# Antibody mutations against a lactose-specific IIa component

The target is the PTS system lactose-specific IIa component from *Clostridium thermobutyricum*.

Target sequence: MEEVILNLMAHSGEAKSYAMEAINASKNNRFEKSEYLLQKANEELAYAQLSQSTLMQNEKNDSSLKISLLSVQAQDQLMTSMFLIDVAKELISLYLKIN

Starting heavy chain (HC) and light chain (LC), each numbered sequentially: VH: QVQLVQSGSELKKPGASVKVSCKASEYLFAGQILNWVKQAPGQGFEWMGWIIASQNEPTYAQGFTGRFVFSLDTSVSTAYLQISSLKAEDTATYYCANQQDHALAYWGQGTTVTVSS VL: DVVMTQTPPSLPVNPGEPASISCRSSQSLLDDRGKIDLHWYLQKPGQSPQLLIYKVSNRASGVPDRFSGSGSGTDFTLKISWVEAEDVGVYFCSQRLDRHRTFGGGTKLEIK

All structures and effects on binding here are computed predictions, not measurements.

## Trial 1: HC Asp101→Asn

Problem: HC Asp101, in CDR-H3, grazes target Tyr47. Does Asp101→Asn leave binding intact?

Solution: Yes, predicted binding is essentially untouched, and the starting design remains the running best. Asparagine makes the same faint contact, suggesting that the negative charge contributes little.

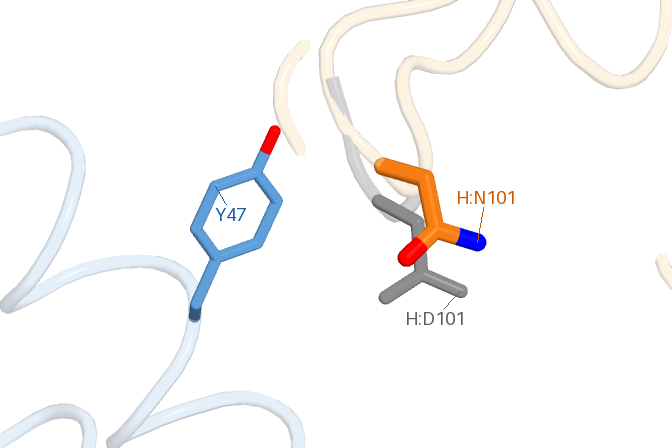
HC Asp101→Asn beside target Tyr47, with the old side chain gray, the new one orange and target residues blue. The close-ups each come from a single predicted structure, whose polar contacts are dashed; the description keeps to bonds found in a majority of the models.

## Trial 2: HC Asp101→Gly and HC His102→Asn

Problem: In CDR-H3, HC Asp101 skims target Tyr47, while HC His102 hydrogen-bonds to target Glu43 and, through its backbone, Tyr47. Good or bad for binding: Asp101→Gly with His102→Asn?

Solution: Bad, by prediction. HC Asn102 keeps the backbone bond but loses the bond to target Glu43. That loss may be responsible, although glycine could also loosen the loop.

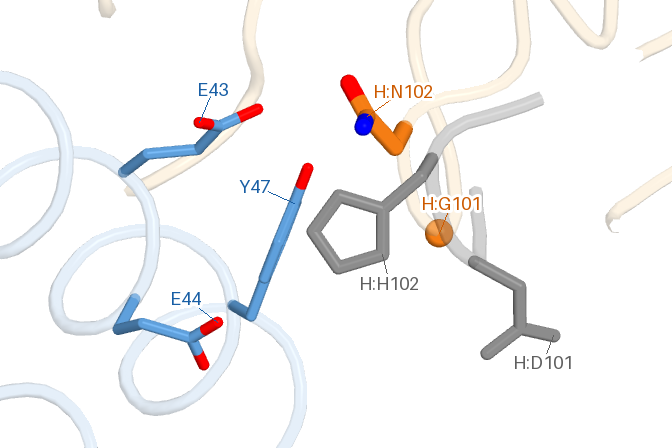
HC His102→Asn and Asp101→Gly with target Glu43, Glu44 and Tyr47.

## Trial 3: HC Gln55→Ser and LC Arg99→Glu

Problem: HC Gln55 (CDR-H2) rests against target Asn42 and hydrogen-bonds to its backbone; LC Arg99 (CDR-L3) lies against target Gln39. Explain whether this variant gains or loses affinity compared with the running best.

Solution: It loses predicted affinity. Serine makes no lasting contact, and glutamate only brushes target Tyr36 and Gln39. Shorter reach at either position, or added negative charge near an acidic surface, could explain it.

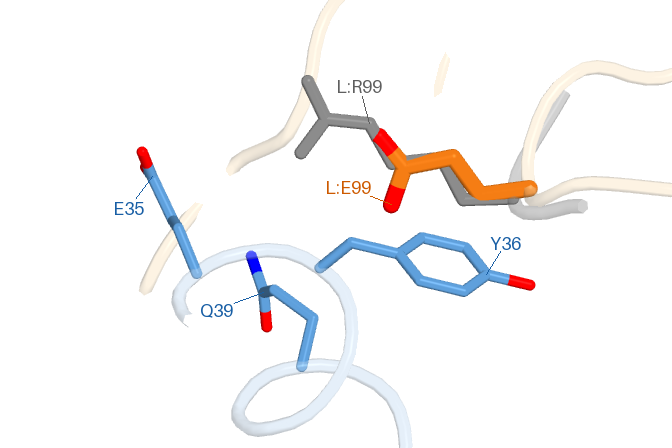
LC Arg99→Glu with target Glu35, Tyr36 and Gln39.

## Trial 4: HC Gly31→Trp and LC Arg33→Asn

Problem: HC Gly31 (CDR-H1) lightly touches target Ala46, Gln49 and Leu50. LC Arg33 (CDR-L1) forms salt bridges with target Glu14 and Glu21, hydrogen-bonds to Ser17 and leans on Tyr18. Is the variant a stronger binder than the running best?

Solution: No, it is predicted to be far weaker. The antibody cannot be placed reliably, so its new contacts are unknown. Crowding by tryptophan and removal of arginine's charge are both plausible causes.

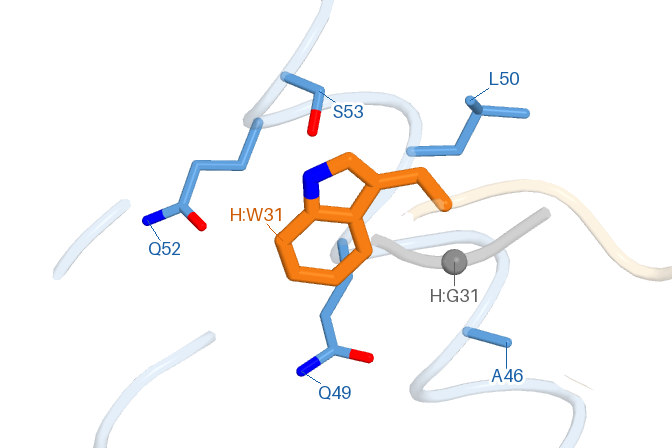
HC Gly31→Trp, laid onto the earlier design's pose, near target Ala46, Gln49 and Leu50.

## Trial 5: HC Thr59→Leu and LC Arg33→Thr

Problem: HC Thr59 (CDR-H2) just reaches target Gln39, and LC Arg33 pairs with target Glu14 and Glu21. Do these mutations reduce affinity?

Solution: Yes, modelled affinity seems to decrease. Leucine stays marginal, while LC Thr33 retains only a trace of contact with target Tyr18. The missing salt bridges are the likelier cause, though neither mutation is tested alone.

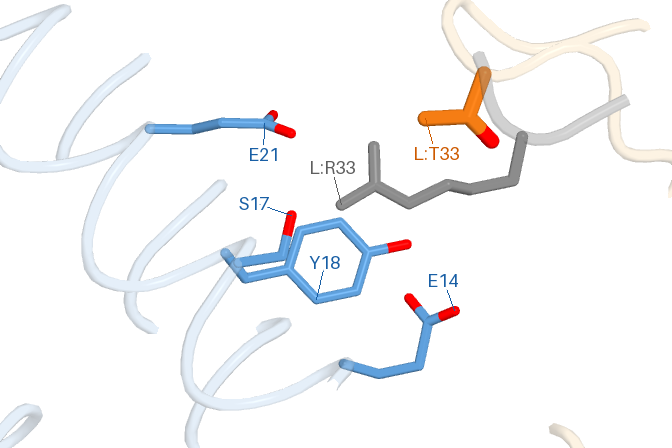
LC Arg33→Thr with target Glu14, Ser17, Tyr18 and Glu21.

## Trial 6: HC Gly31→Ile and HC Asp101→Tyr

Problem: HC Gly31 grazes target Ala46, Gln49 and Leu50, and HC Asp101 grazes target Tyr47. Rank the variant against the running best: which binds more strongly?

Solution: The running best is predicted to bind more strongly. Neither larger side chain finds a firm contact, and HC His102 loses its hydrogen bond to target Glu43. The extra bulk may shift the loops unfavorably.

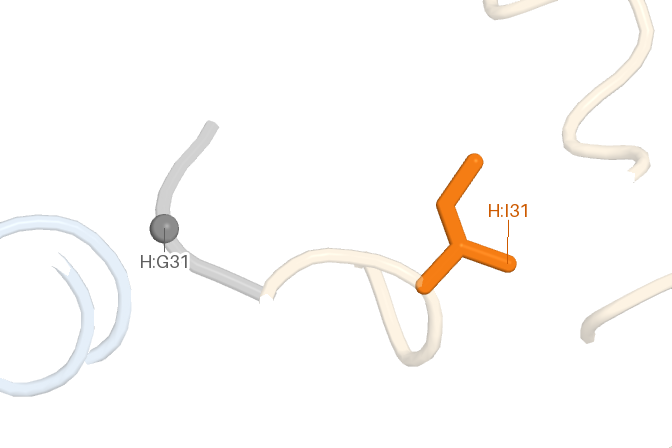
HC Gly31→Ile, with the old binder laid onto the new pose and no target residue near enough to draw.

## Trial 7: HC Ile52→His and HC Gln99→Val

Problem: HC Ile52 (CDR-H2) sits loosely by target Asn42, Glu43 and Ala46; HC Gln99 (CDR-H3) hydrogen-bonds to target Glu43 and Tyr47. Do these mutations leave binding intact?

Solution: No, they severely impair predicted binding. No trustworthy arrangement of the complex emerges, so contacts cannot explain the result. Short, branched valine may fill glutamine's space poorly, or histidine may be a misfit.

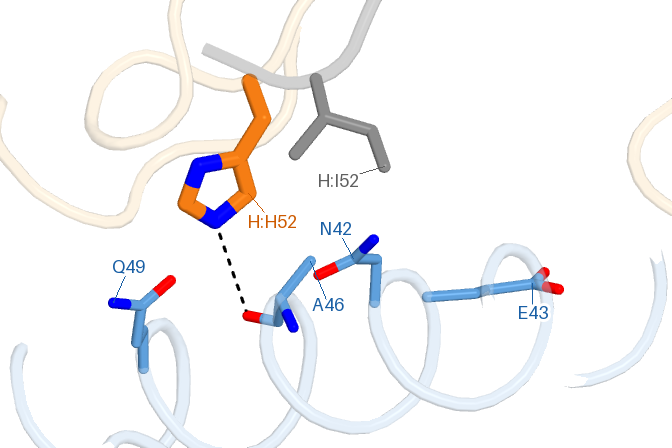
HC Ile52→His with target Asn42, Glu43, Ala46 and Gln49.

## Trial 8: HC His102→Tyr

Problem: HC His102 hydrogen-bonds to target Glu43 by its side chain and to Tyr47 by its backbone. Good or bad for binding: His102→Tyr?

Solution: Good, by prediction, and this becomes the running best. Tyrosine keeps the backbone bond, nestles against target Lys40, Glu43 and Tyr47, and hydrogen-bonds to Glu44. A close approach between positively charged LC Arg96 and target Lys40 also disappears. The larger ring probably fills this patch better while delivering its hydroxyl to a carboxylate.

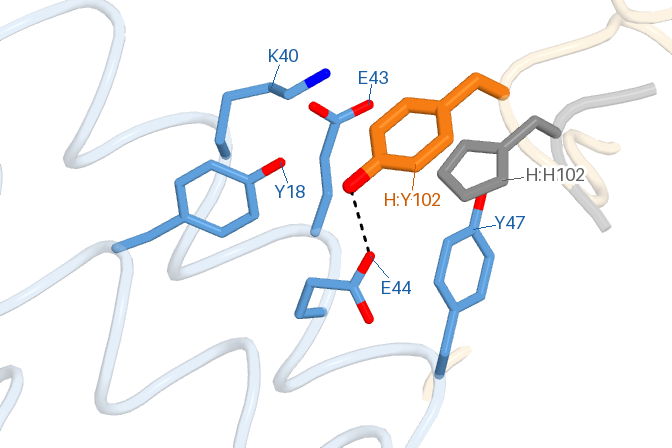
HC His102→Tyr among target Tyr18, Lys40, Glu43, Glu44 and Tyr47.

## Trial 9: HC Ile52→Met and HC Gln99→Leu

Problem: HC Ile52 now rests on target Asn42, and HC Gln99 still hydrogen-bonds to target Glu43 and Tyr47. Explain whether the variant gains or loses affinity.

Solution: Neither; computed affinity is conserved, and the mutations are not kept. Methionine contacts target Asn42 and Glu43, while leucine presses against glutamine's former partners. Packing may compensate for the lost hydrogen bonds, although contacts also shift elsewhere.

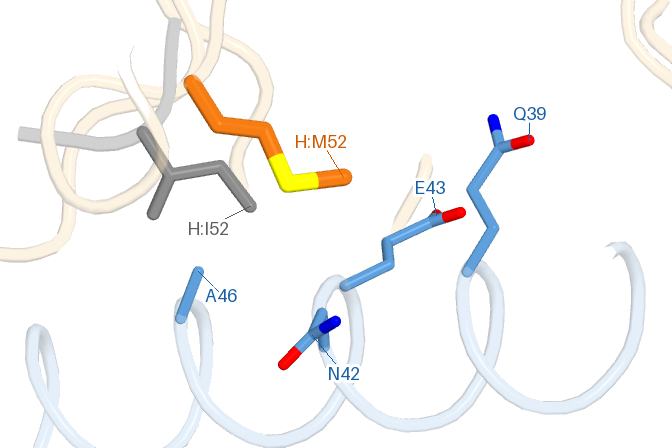
HC Ile52→Met with target Gln39, Asn42, Glu43 and Ala46.

## Trial 10: HC Phe29→Ile and LC Arg33→Gly

Problem: HC Phe29 (CDR-H1) has no consistent partner, whereas LC Arg33 engages target Glu14, Ser17, Tyr18 and Glu21. Is the variant a stronger binder than the running best?

Solution: No, it is modelled as weaker. Isoleucine reaches target Leu50 and Ser53, but glycine preserves none of arginine's interactions. That loss apparently outweighs the added packing.

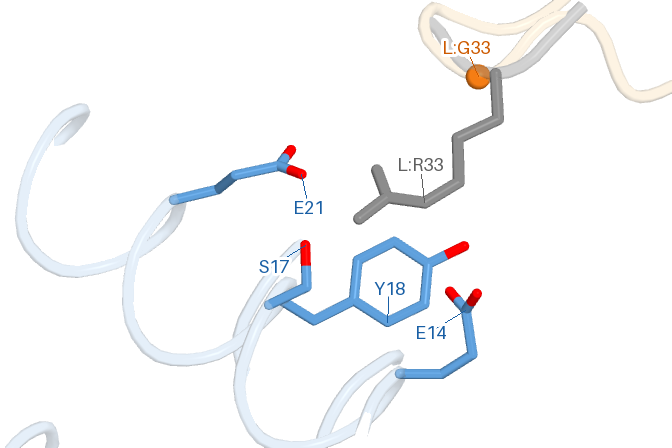
LC Arg33→Gly with target Glu14, Ser17, Tyr18 and Glu21.

## Trial 11: HC Gln99→Tyr

Problem: The amide of HC Gln99 hydrogen-bonds to target Glu43 and Tyr47. Does Gln99→Tyr reduce affinity?

Solution: Yes, predicted affinity falls sharply. Tyrosine lies against target Glu43 without either bond, and HC Ile33 loses its packing against target Tyr47. Leucine also lacks those bonds yet is tolerated alongside HC Met52, so the ring's bulk is probably part of the problem.

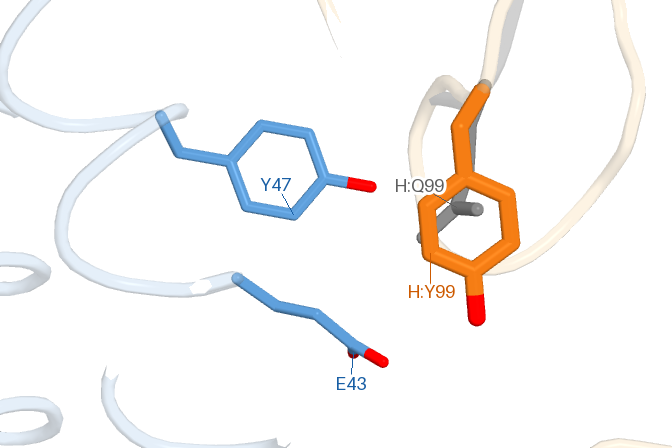
HC Gln99→Tyr with target Glu43 and Tyr47.

## Trial 12: HC Phe29→Trp and HC Tyr102→Ser

Problem: HC Phe29 makes no lasting contact, while HC Tyr102 engages target Lys40, Glu43, Glu44 and Tyr47. Which binds more strongly, the variant or the running best?

Solution: The running best, according to the prediction. Tryptophan meets target Leu50 and Ser53, but serine keeps only the backbone bond to target Tyr47. Losing the tyrosine likely costs more than the tryptophan supplies.

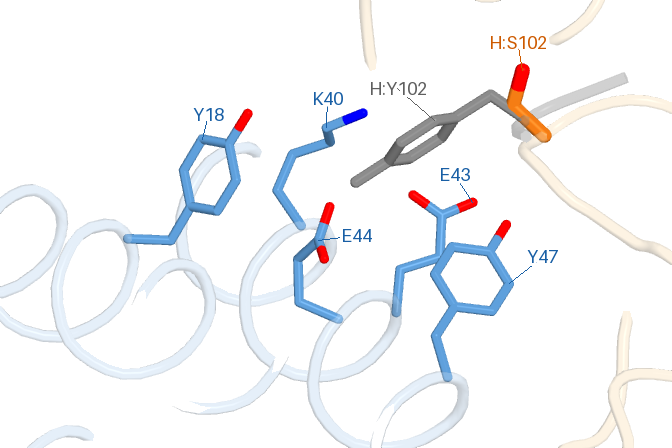
HC Tyr102→Ser among target Tyr18, Lys40, Glu43, Glu44 and Tyr47.

## Trial 13: HC Tyr102→Val

Problem: HC Tyr102 fits against target Lys40, Glu43 and Tyr47 and hydrogen-bonds to Glu44. Does Tyr102→Val leave binding intact?

Solution: No, it impairs modelled binding. Again only the backbone bond to target Tyr47 survives. This lone mutation suggests that a small hydrophobic group cannot replace tyrosine's reach and hydroxyl.

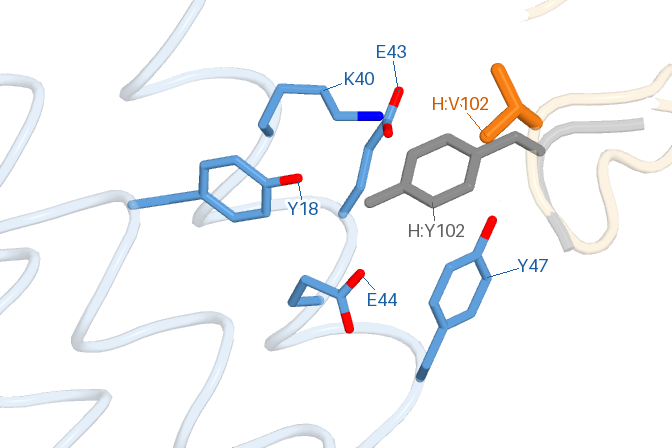
HC Tyr102→Val among target Tyr18, Lys40, Glu43, Glu44 and Tyr47.

## Trial 14: LC Asp32→Tyr

Problem: LC Asp32 (CDR-L1) forms a salt bridge with target Lys33 but sits near the like-charged target Glu21. Good or bad for binding: Asp32→Tyr?

Solution: Neither good nor bad in the prediction, so aspartate stays. Tyrosine hydrogen-bonds to target Glu21 and rests against it and Leu37. These gains and the relieved repulsion may be offset by losing the salt bridge and some contacts elsewhere.

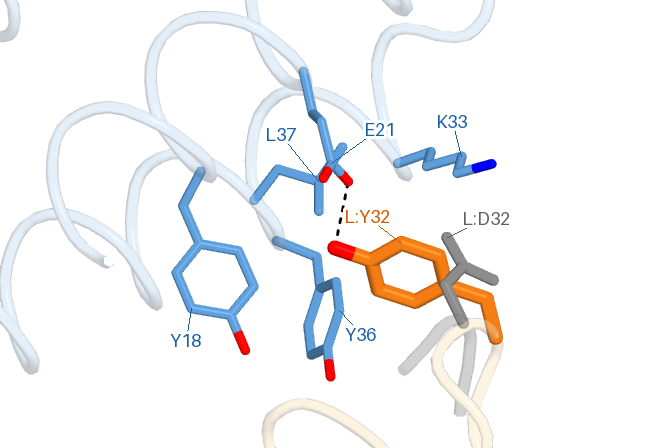
LC Asp32→Tyr with target Glu21, Lys33 and Leu37.

## Trial 15: HC Phe29→Ser and HC Gly31→Val

Problem: HC Phe29 lacks a regular partner, and HC Gly31 skims target Ala46, Tyr47, Gln49 and Leu50. Explain whether the variant gains or loses affinity.

Solution: Neither; predicted affinity is conserved, and the running best stands. Neither new residue holds onto the target, suggesting that these positions contribute little directly.

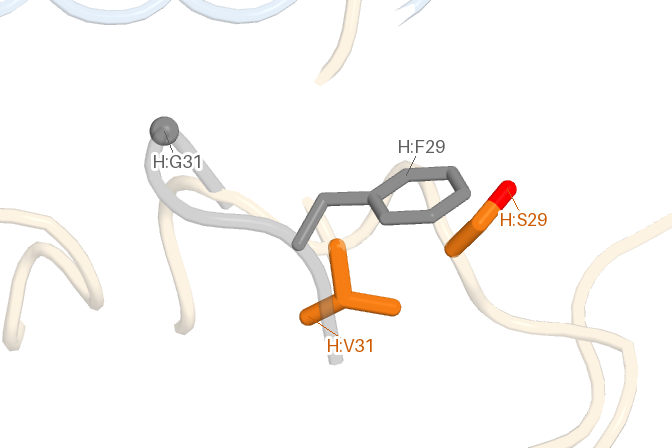
HC Gly31→Val and Phe29→Ser, with the old binder laid onto the new pose and no target residue near enough to draw.

## Trial 16: HC Leu28→Pro and LC Asp98→Thr

Problem: HC Leu28 (CDR-H1) makes no stable contact, and LC Asp98 (CDR-L3) brushes target Tyr36. Is the variant a stronger binder than the running best?

Solution: Yes, it is predicted to be stronger and becomes the running best. Proline settles against target Leu50 and Ser53, threonine stays marginal, and LC Arg33 gains a hydrogen bond to target Tyr18. Proline may steady its loop, and removing a negative charge may suit this acidic target, but the contributions cannot be separated.

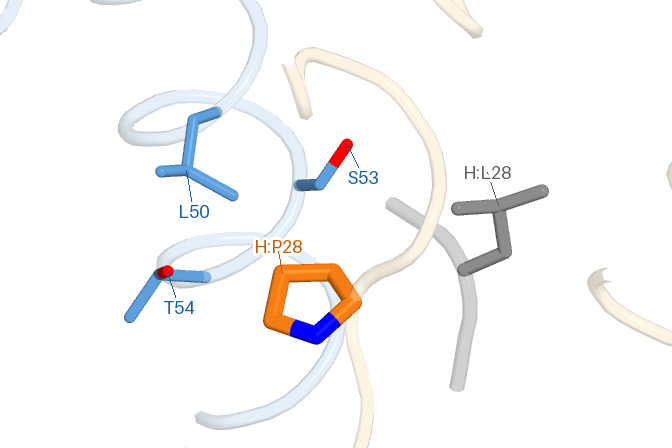
HC Leu28→Pro near target Leu50, Ser53 and Thr54, with the old binder laid onto the new pose.

## Trial 17: HC Ile52→Leu and LC Arg33→Ser

Problem: HC Ile52 lies against target Asn42 and Ala46; LC Arg33 bonds with target Glu14, Ser17, Tyr18 and Glu21. Do these mutations reduce affinity?

Solution: Yes, computed affinity drops steeply. Leucine only grazes isoleucine's former partners, serine scarcely reaches target Glu21, and HC Gln55 loses its hydrogen bonds. A loosened CDR-H2 probably compounds the loss of the salt bridges.

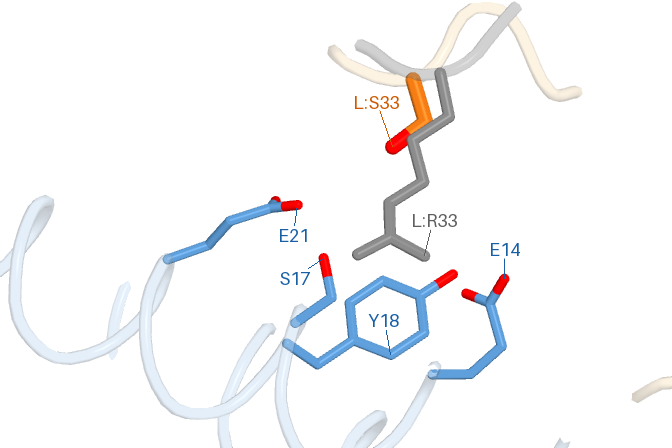
LC Arg33→Ser with target Glu14, Ser17, Tyr18 and Glu21.

## Trial 18: LC Arg96→Tyr and LC Leu97→His

Problem: In CDR-L3, LC Arg96 hydrogen-bonds to target Gln39 and forms a salt bridge with Glu43, while LC Leu97's backbone bonds to target Tyr36. Rank the variant against the running best.

Solution: The variant appears stronger in the prediction and becomes the running best. Tyrosine hydrogen-bonds to target Gln39 and Glu43 and lies against the latter, histidine keeps the backbone bond, and LC Arg99 gains contacts with target Gln39. A ring that retains arginine's polar partners may more than repay the lost salt bridge, though histidine could also contribute.

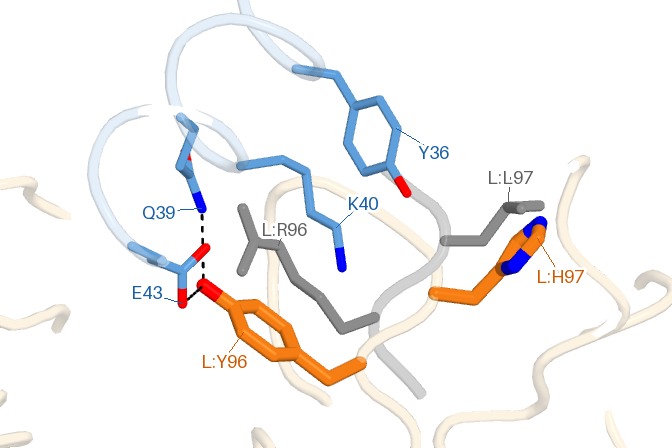
LC Arg96→Tyr and Leu97→His with target Tyr36, Gln39, Lys40 and Glu43.

## The resulting design

The overall best carries HC Leu28→Pro and His102→Tyr with LC Arg96→Tyr, Leu97→His and Asp98→Thr. Its predicted binding is far better than the start's, and its interface is modelled with confidence.

Final sequences: VH: QVQLVQSGSELKKPGASVKVSCKASEYPFAGQILNWVKQAPGQGFEWMGWIIASQNEPTYAQGFTGRFVFSLDTSVSTAYLQISSLKAEDTATYYCANQQDYALAYWGQGTTVTVSS VL: DVVMTQTPPSLPVNPGEPASISCRSSQSLLDDRGKIDLHWYLQKPGQSPQLLIYKVSNRASGVPDRFSGSGSGTDFTLKISWVEAEDVGVYFCSQYHTRHRTFGGGTKLEIK

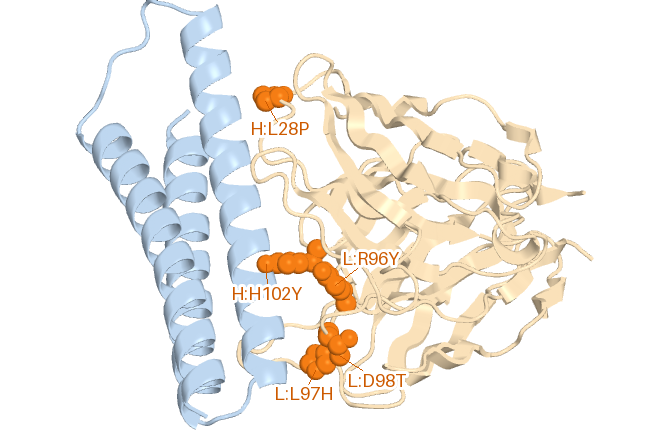
The whole final complex, with the target pale blue, the binder pale orange and side chains that differ from the start as orange spheres.

## What this target wants from a binder

The predictions favor side chains that combine packing with hydrogen bonding around target Gln39, Glu43, Glu44 and Tyr47. Tyrosine at HC 102 is the clearest case, outperforming histidine and valine in single mutations. Tyrosine at LC 96, introduced together with LC His97, follows the same pattern. HC 99 favors a medium-sized side chain: glutamine, or leucine alongside HC Met52.

On one flank, the predictions favor long, positively charged LC Arg33 against target Glu14 and Glu21. Every variant replacing it fares worse, although each carries another mutation. On the other flank, HC Ile33, Trp50 and Ile52 provide hydrophobic packing, HC Ser54 and Gln55 hydrogen-bond to target Gln49, and HC Pro28, favored together with LC Thr98, reaches target Ser53.

The predictions argue against shrinking HC 102, placing tyrosine at HC 99, or giving up the LC Arg33 salt bridges, even in exchange for extra packing at the edge of the interface.